Designing a minibinder against an extradiol dioxygenase

The binder covers a patch of an extradiol dioxygenase from a Chloroflexota bacterium, where a helix ends and runs into an extended loop. The patch offers exposed backbone, leucine side chains and several positive charges. The structures described here, like every change in binding, come from computer prediction rather than from experiment.

The target sequence, possibly one domain of the enzyme, is: MSGLISGAHVMIFSRDPEADRTFFKDVLGLDSVDSGAGWLIFALPPTEVGIHPTDEAEHHQLYLLCEDIETTARELAGKGVLLKRPFDEARWGRVTEITLPGGGRIGLYQAKHPLAHRRTESSAAQR

The 65-residue starting binder is: GILLAYIYKEGDIEVIEVTYDDKDATPEEVANILRKHGQAPALKNIIKPELIRTKDGVIVKFYKN

Here is the predicted structure of the unmutated complex.
């Protein structure tokens, strides 16, 4: 039943990789391994892939998920994280962007859709 | 500490707005706290900040070009 894929590796290309790694380590609190000379690779929480149409050049985006964007926003603010305002209200979620220390942006949203990993998790538990 | 921290646009100008819970805080003190949290790049090219005193603190708006 398992596919040929055993995981995913997301790359963020940064103008200040050390600052961004510190953000993932200390602000997001993610565990990591060192792949050599301080190049940390972080473990993300369970993830999912959505396929969205576009008229622009093909691209990928990373969105982090949260249970309650208002609570998460307050906690992140206390750690000096800048979030885009206003929050976008879409059918699929309440959405903002995190401004990374390196100057890039990644998404953050509270989902209004079933989560793929939660459905799988719930189904497995019922076996 | 920082209670709220947002970035948004007013027209073509990007604004960083921070709500901070010390009514004696200055804009430079708030900016330094943001820099300690890794936001120094976001604070480049700041035009004159605006300070708004509130009941329990300050709101600082940093305008950037």
């Amino acid at each position: 039943m398992s596919g040929l894929i055993s995981g995913a590796h997301v790359m963020i290309f940064s103008r200040d990789p050390e600052a961004d790694r510190t953000f993932f380590k200390d602000v997001l609190g993610l565990d990591s391994v060192d792949s050599g000379a301080g190049w940390l690779i972080f473990a993300l929480p369970p993830t999912e892939v959505g396929i969205h149409p576009t008229d622009e050049a093909e691209h990928h985006q990373l969105y982090l998920l949260c249970e309650d964007i208002e609570t998460t926003a307050r906690e992140l603010a206390g750690k000096g994280v800048l979030l885009k305002r206003p929050f976008d209200e879409a059918r699929w979620g309440r959405v903002t962007e995190i401004t990374l220390p390196g100057g890039g942006r990644i998404g953050l949203y509270q989902a209004k859709h079933p989560l793929a990993h939660r459905r799988t998790e719930s189904s497995a538990a019922q076996r | 500490g920082i209670l709220l921290a947002y970035i948004y646009k007013e027209g073509d100008i990007e604004v960083i707005e921070v709500t901070y819970d010390d009514k004696d805080a200055t804009p430079e003190e708030v900016a330094n706290i943001l820099r300690k949290h890794g936001q120094a790049p976001a604070l480049k090219n700041i035009i004159k900040p605006e300070l708004i005193r509130t009941k329990d603190g300050v709101i600082v708006k940093f305008y950037k070009n």

The binder's first strand lies along the loop, with backbone hydrogen bonds from Ala5 to target Leu83 and from Ile7 to target Leu83 and Arg85. Binder Ile16 and Gln39 rest on target Leu82, while His37 and Gln39 hydrogen-bond to the backbone of target Lys79 and Gly80, respectively. Each step mutates the template, meaning the best design so far, and is compared with it. Mutated residues always belong to the binder.

The first step combines Tyr6→Phe and Pro41→Asn. Tyr6 lies against target Leu83, Arg85 and Phe87, and Pro41, in the second helix, grazes target Pro101. The pair ranks better and becomes the template. Phe6 keeps the same neighbors, Asn41 hydrogen-bonds to the backbone of Pro101, and binder Leu34 settles against target Gly80. The new hydrogen bond is a plausible reason, though neither mutation is tested alone.

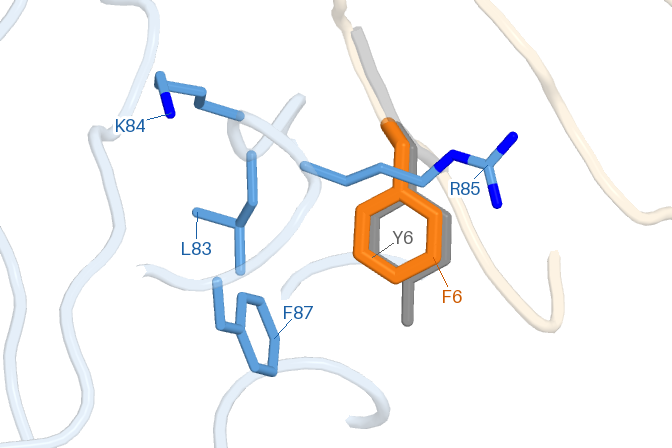
Tyr6→Phe beside target Leu83, Lys84, Arg85 and Phe87, with the old side chain gray, the new one orange and target residues blue. Each close-up shows one of several predicted models, with close polar atoms joined by dashes; the description keeps to bonds found in a majority of the models.

Next come Phe6→Trp and Tyr8→Trp. Both old rings lean on target Arg85, to which Tyr8 also hydrogen-bonds. Predicted affinity is essentially unchanged, so the template stays. Trp6 touches the same residues as Phe6, and Trp8 rests on Arg85 without the hydrogen bond. Larger rings seem to fit but add little.

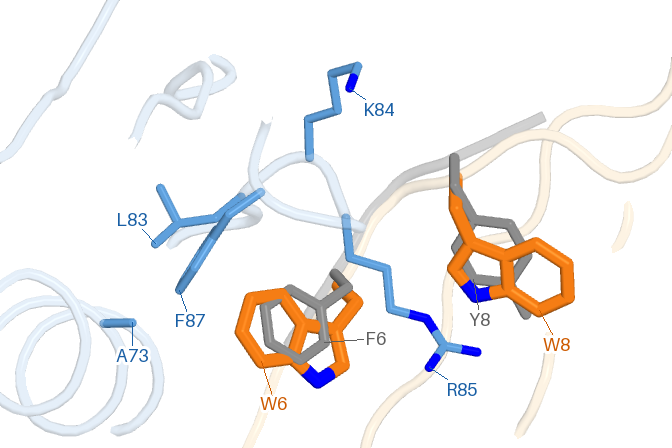
Phe6→Trp and Tyr8→Trp near target Leu83, Arg85 and Phe87.

Ala5→Ile changes a small residue that sits against target Ala77, and Asn41→Tyr changes the hydrogen-bond partner of target Pro101. This variant ranks far worse and is dropped. It has no reliable modelled placement on the target, so crowding by either larger side chain is only a guess.

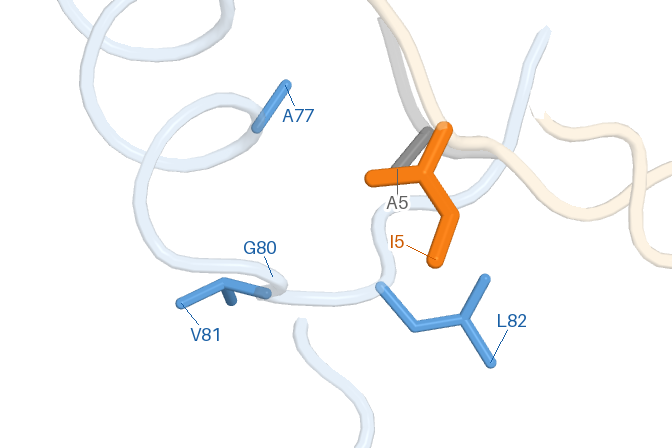
Ala5→Ile with target Ala77, Gly80, Val81 and Leu82.

The following step joins Leu4→Met, Tyr8→Arg and Gly38→Ala. Leu4 touches target Arg74, Tyr8 contacts Arg85, and Gly38, in a loop, brushes Pro101. Predicted affinity decreases sharply, and the template is kept. No dependable complex emerges. Arg8 might repel Arg85, or the loop might need glycine's flexibility.

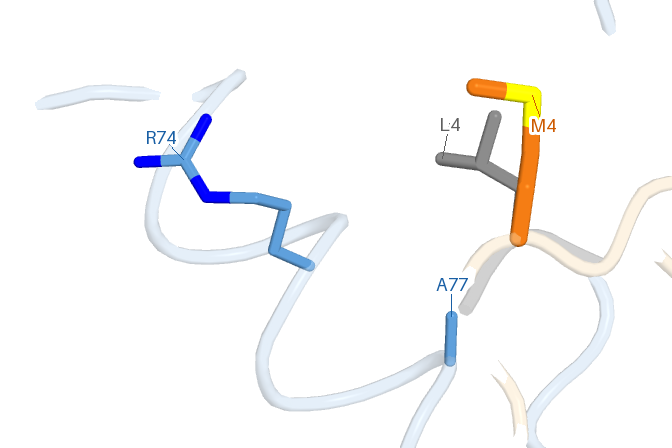
Leu4→Met near target Arg74 and Ala77.

Ile7→Arg replaces a side chain resting on target Leu82, and Leu34→Gln one resting on Gly80. The combination is predicted to bind much worse and is set aside. Arg7 keeps the backbone bonds, forms a salt bridge with target Glu97 and hydrogen-bonds to Thr99, but leaves Leu82 and approaches the like-charged Arg105. Gln34 makes only glancing contact, and binder Gln39 switches its hydrogen bond from Gly80 to Thr99. The new polar contacts apparently cannot make up for lost nonpolar packing and possible repulsion.

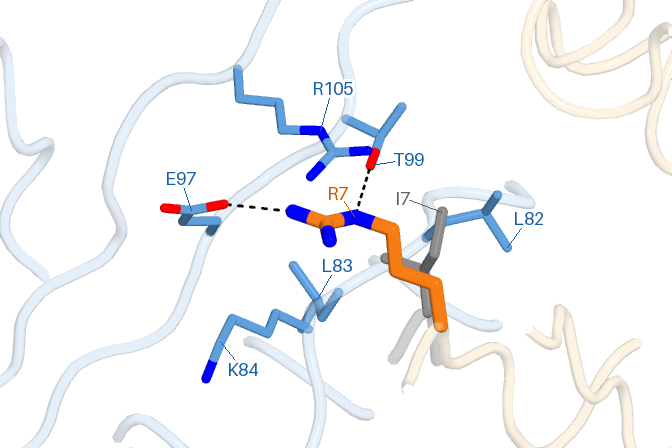
Ile7→Arg among target Leu82, Lys84, Glu97, Thr99 and Arg105.

Tyr8→Glu alters the ring beside target Arg85, while Glu14→Ser alters a second-strand residue just within reach of target Arg105. The result ranks about the same, and neither mutation is kept. Glu8 forms a salt bridge with Arg85, and Ser14 has no lasting contact. The bridge may merely substitute for what tyrosine supplies, or the two changes may cancel.

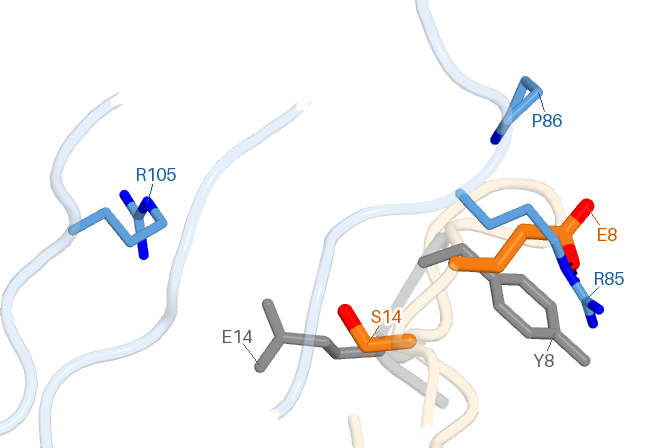
Tyr8→Glu and Glu14→Ser with target Arg85, Pro86 and Arg105.

Arg53→Lys concerns a third-strand residue with no persistent target contact. It is expected neither to help nor to hurt, and the template stands. Lys53 also stays clear of the target and preserves the charge, which probably explains the indifference.

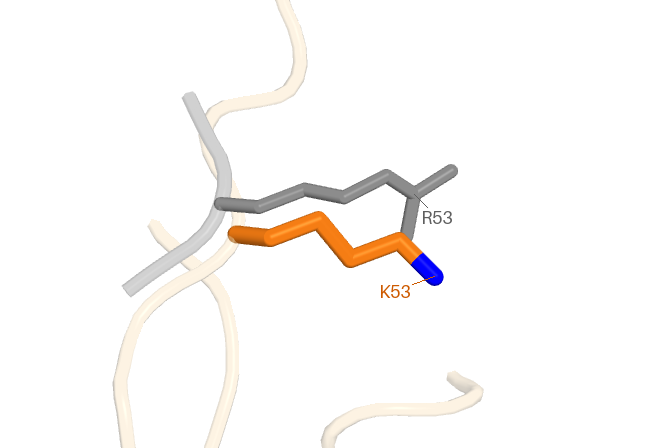
Arg53→Lys, with no target residue close enough to be drawn.

Leu4→Asp puts a negative charge in place of the side chain touching target Arg74. Predicted affinity increases, and this design becomes the template. Asp4 forms a salt bridge with target Arg85, and binder Ile7 gains contact with Lys84. Meanwhile binder Ile2 leaves Ala77, Phe6 leaves Leu83, and Ala5 loses its backbone bond to Leu83. The mutation is made alone, so the gain belongs to it, and the charge pairing probably outweighs those losses.

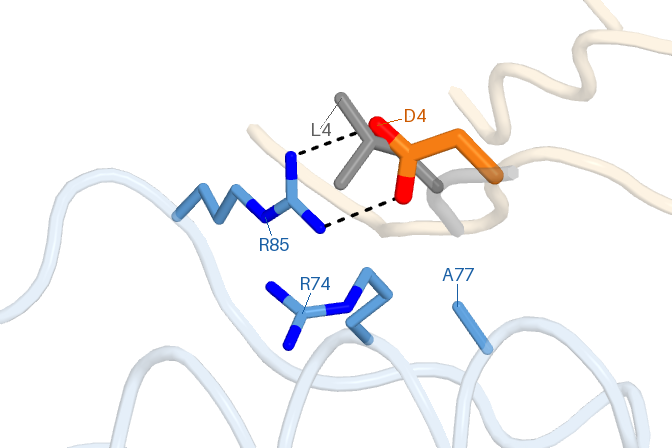
Leu4→Asp with target Arg74, Ala77 and Arg85.

Asp4→Phe and Leu34→Tyr follow, replacing that partner of Arg85 and a residue now only skimming target Gly80. They are predicted to destabilize the complex severely and are discarded. The modelled arrangement is too uncertain to read. Phenylalanine cannot form the salt bridge, although the bulk of Tyr34 could also matter.

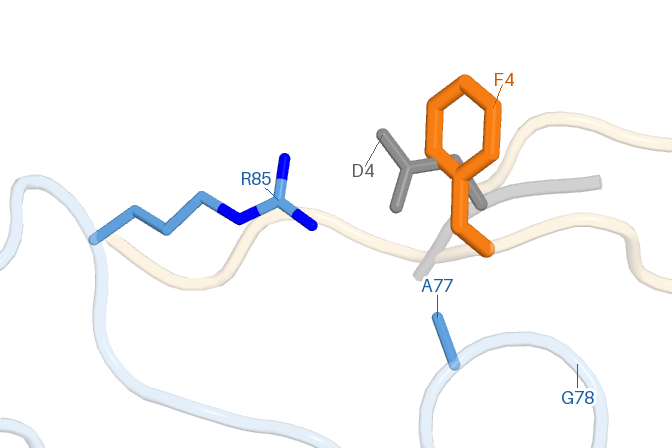
Asp4→Phe shown with target Ala77, Gly78 and Arg85.

Phe6→Ile is paired with Glu14→His. In this template Phe6 lies on target Arg85, and Glu14 forms a salt bridge with target Arg105. The pair ranks far worse and is not kept. Ile6 still touches Arg85, but His14 has no steady partner, Asp4 loses its salt bridge, and Ile7 slips off Leu82. Losing both charge pairs is a likely cause, though the two mutations cannot be separated.

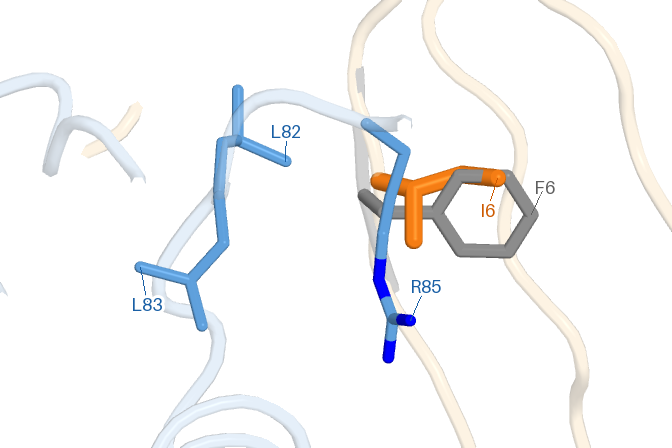
Phe6→Ile near target Leu82, Leu83 and Arg85.

Ile7→Leu reshapes the side chain against target Leu82 and Lys84, and Thr19→Val changes a position without steady target contact. The variant is predicted to bind worse, leaving the template in place. Leu7 retains the backbone bonds and Leu82, but touches Leu83 instead of Lys84; Val19 stays off the target. Isoleucine's branching may suit this strand better, although Val19 could affect the binder's fold.

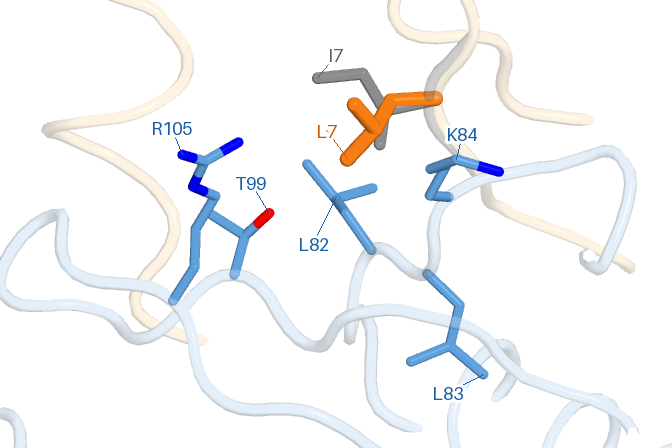
Ile7→Leu among target Leu82, Leu83, Lys84, Thr99 and Arg105.

Ala42→Glu changes a second-helix residue that lightly touches target Leu82. It is expected to hurt considerably and is left behind. Glu42 presses on Leu82, while binder Ile7 loses that contact and Glu14 loses its bridge to Arg105. A longer, charged side chain on this nonpolar spot probably displaces more useful contacts.

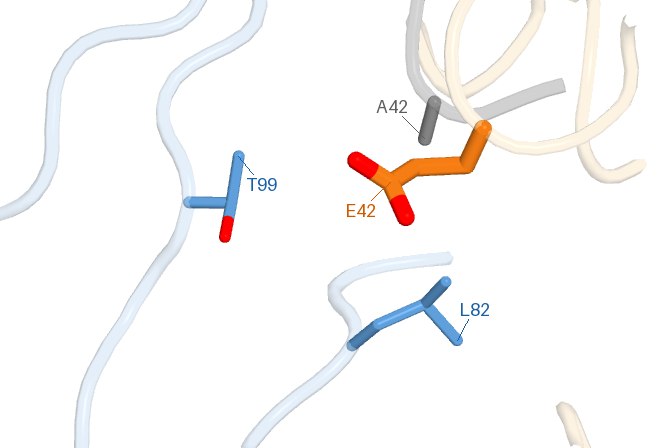
Ala42→Glu next to target Leu82 and Thr99.

Ala5→Val enlarges the residue facing target Ala77. Predicted affinity decreases, so alanine stays. Val5 reaches target Gly80 as well as Ala77, but the extra contact may reflect crowding at the end of the target's helix.

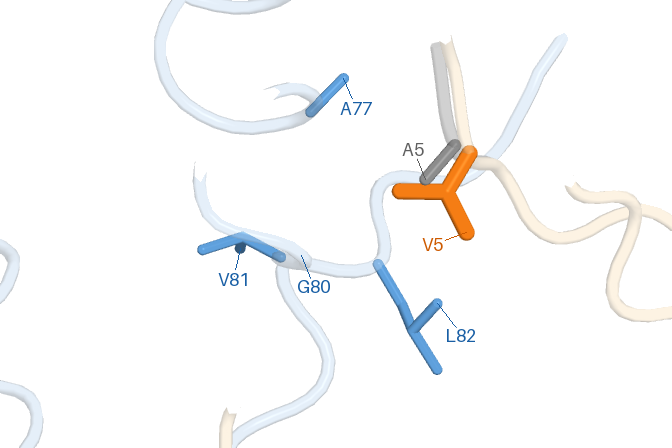
Ala5→Val facing target Ala77, Gly80, Val81 and Leu82.

Ala5→Pro places a ring at the same position beside Ala77. It ranks worse, and the template is retained. Pro5 touches target Ala77, Gly80 and Leu82, while binder Ile7 loses Leu82 and binder Lys64 nears the like-charged Arg105. Together with valine and the earlier isoleucine variant, this suggests little room beyond a methyl group.

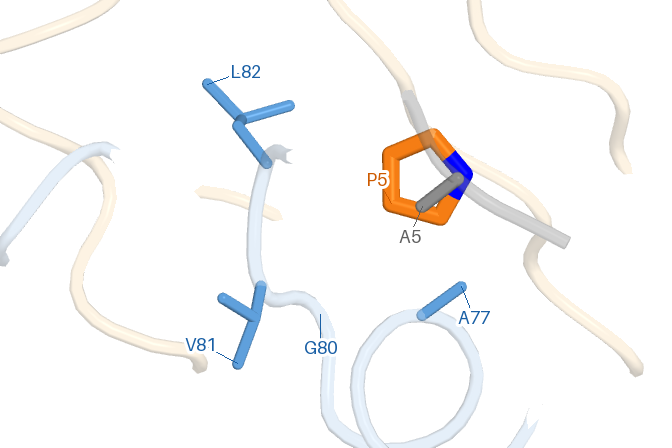
Ala5→Pro alongside target Ala77, Gly80, Val81 and Leu82.

Gln39→Met replaces a residue that hydrogen-bonds to the backbone of target Gly80 and lies on Leu82. The change is predicted to destabilize the complex and is not adopted. Met39 touches Leu82 and Pro101 but lacks the hydrogen bond, which the added nonpolar contact seemingly cannot replace.

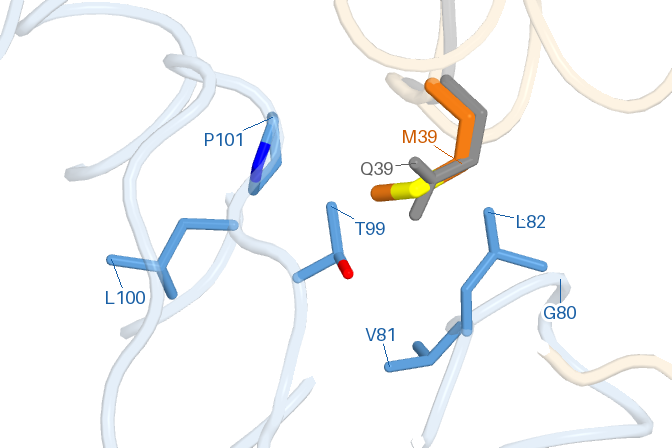
Gln39→Met with target Gly80, Leu82, Thr99 and Pro101.

Another step combines Ile7→Tyr, His37→Trp and Ala42→Ile. Ile7 and, more lightly, Ala42 touch target Leu82, while His37 lies against Lys79 and Gly80 and bonds to the Lys79 backbone. Predicted affinity falls steeply, and all three are dropped. No trustworthy binding geometry is found. Three larger side chains may overfill the interface, but none can be singled out.

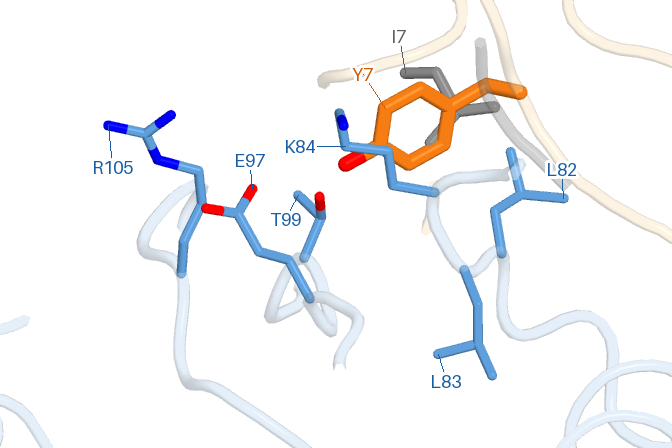
Ile7→Tyr near target Leu82, Lys84, Glu97, Thr99 and Arg105.

Gln39→Asn shortens the side chain contacting target Gly80 and Leu82 by one carbon. It ranks far worse, so glutamine remains. Asn39 keeps both interactions, yet binder Ala5 loses Ala77 and Ile7 loses Lys84. Perhaps the shorter reach shifts the binder, though the contacts hardly explain so large a drop.

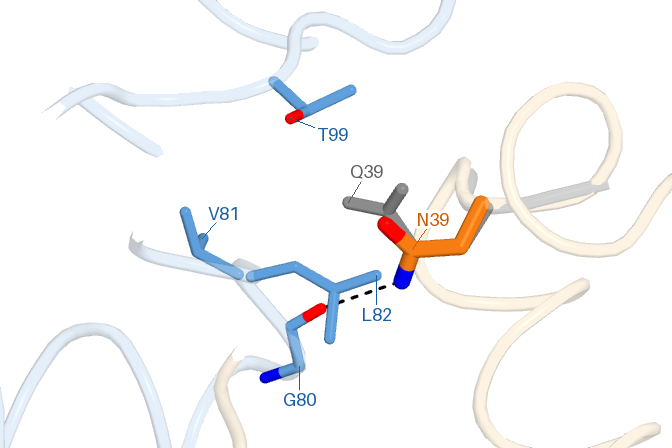
Gln39→Asn beside target Gly80, Val81, Leu82 and Thr99.

Tyr8→His comes with Pro27→Ala and Glu29→Ser. Tyr8 now only grazes target Arg85, and the other two, in the first helix, have no lasting target contact. This design is predicted to bind better and becomes the template. His8 likewise grazes Arg85, Ala27 and Ser29 stay off the target, and Ile7 loses Lys84. The contacts do not explain the gain, and no single mutation can be credited.

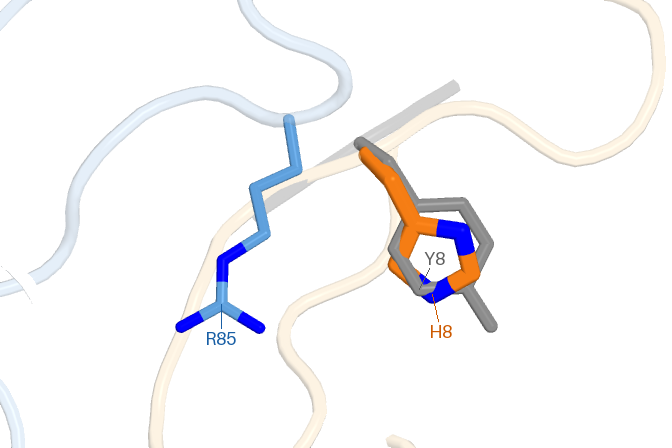
Tyr8→His beside target Arg85.

That design is the best overall, carrying Leu4→Asp, Tyr6→Phe, Tyr8→His, Pro27→Ala, Glu29→Ser and Pro41→Asn. It ranks far better than the start, and its interface is predicted with confidence.

Its sequence is: GILDAFIHKEGDIEVIEVTYDDKDATAESVANILRKHGQANALKNIIKPELIRTKDGVIVKFYKN

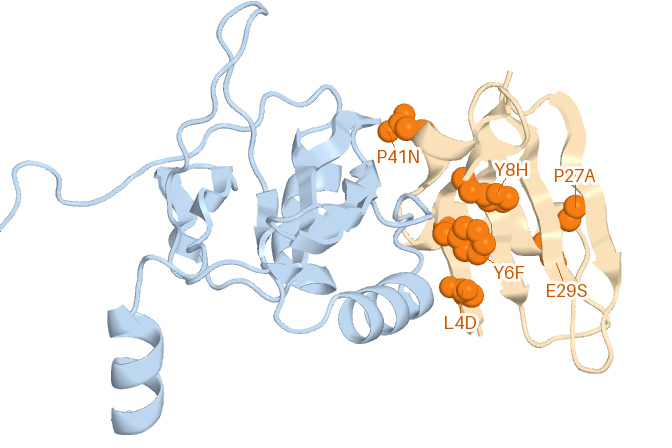
The final complex, with the target pale blue, the binder pale orange and side chains that differ from the start as orange spheres.

Against this target, the predictions favor a binder strand whose Ile7 pairs with the backbone of target Leu83 and Arg85, while Ile7 and Ile16 cover Leu82 with nonpolar side chains. They favor an acid at binder position 4 for target Arg85 and, less certainly, an aromatic ring at 6 and an acid at 14 for target Arg105. Binder His37, Gln39 and Asn41 supply hydrogen bonds to the backbone of target Lys79, Gly80 and Pro101, with glutamine's length and amide both appearing to matter. Position 8 seems to tolerate varied side chains.

The predictions argue against anything larger than alanine at position 5, glutamate at 42 beside target Leu82, and methionine or asparagine at 39. Evidence from combined mutations also suggests keeping Ile7 and avoiding positive charges near the target's arginines.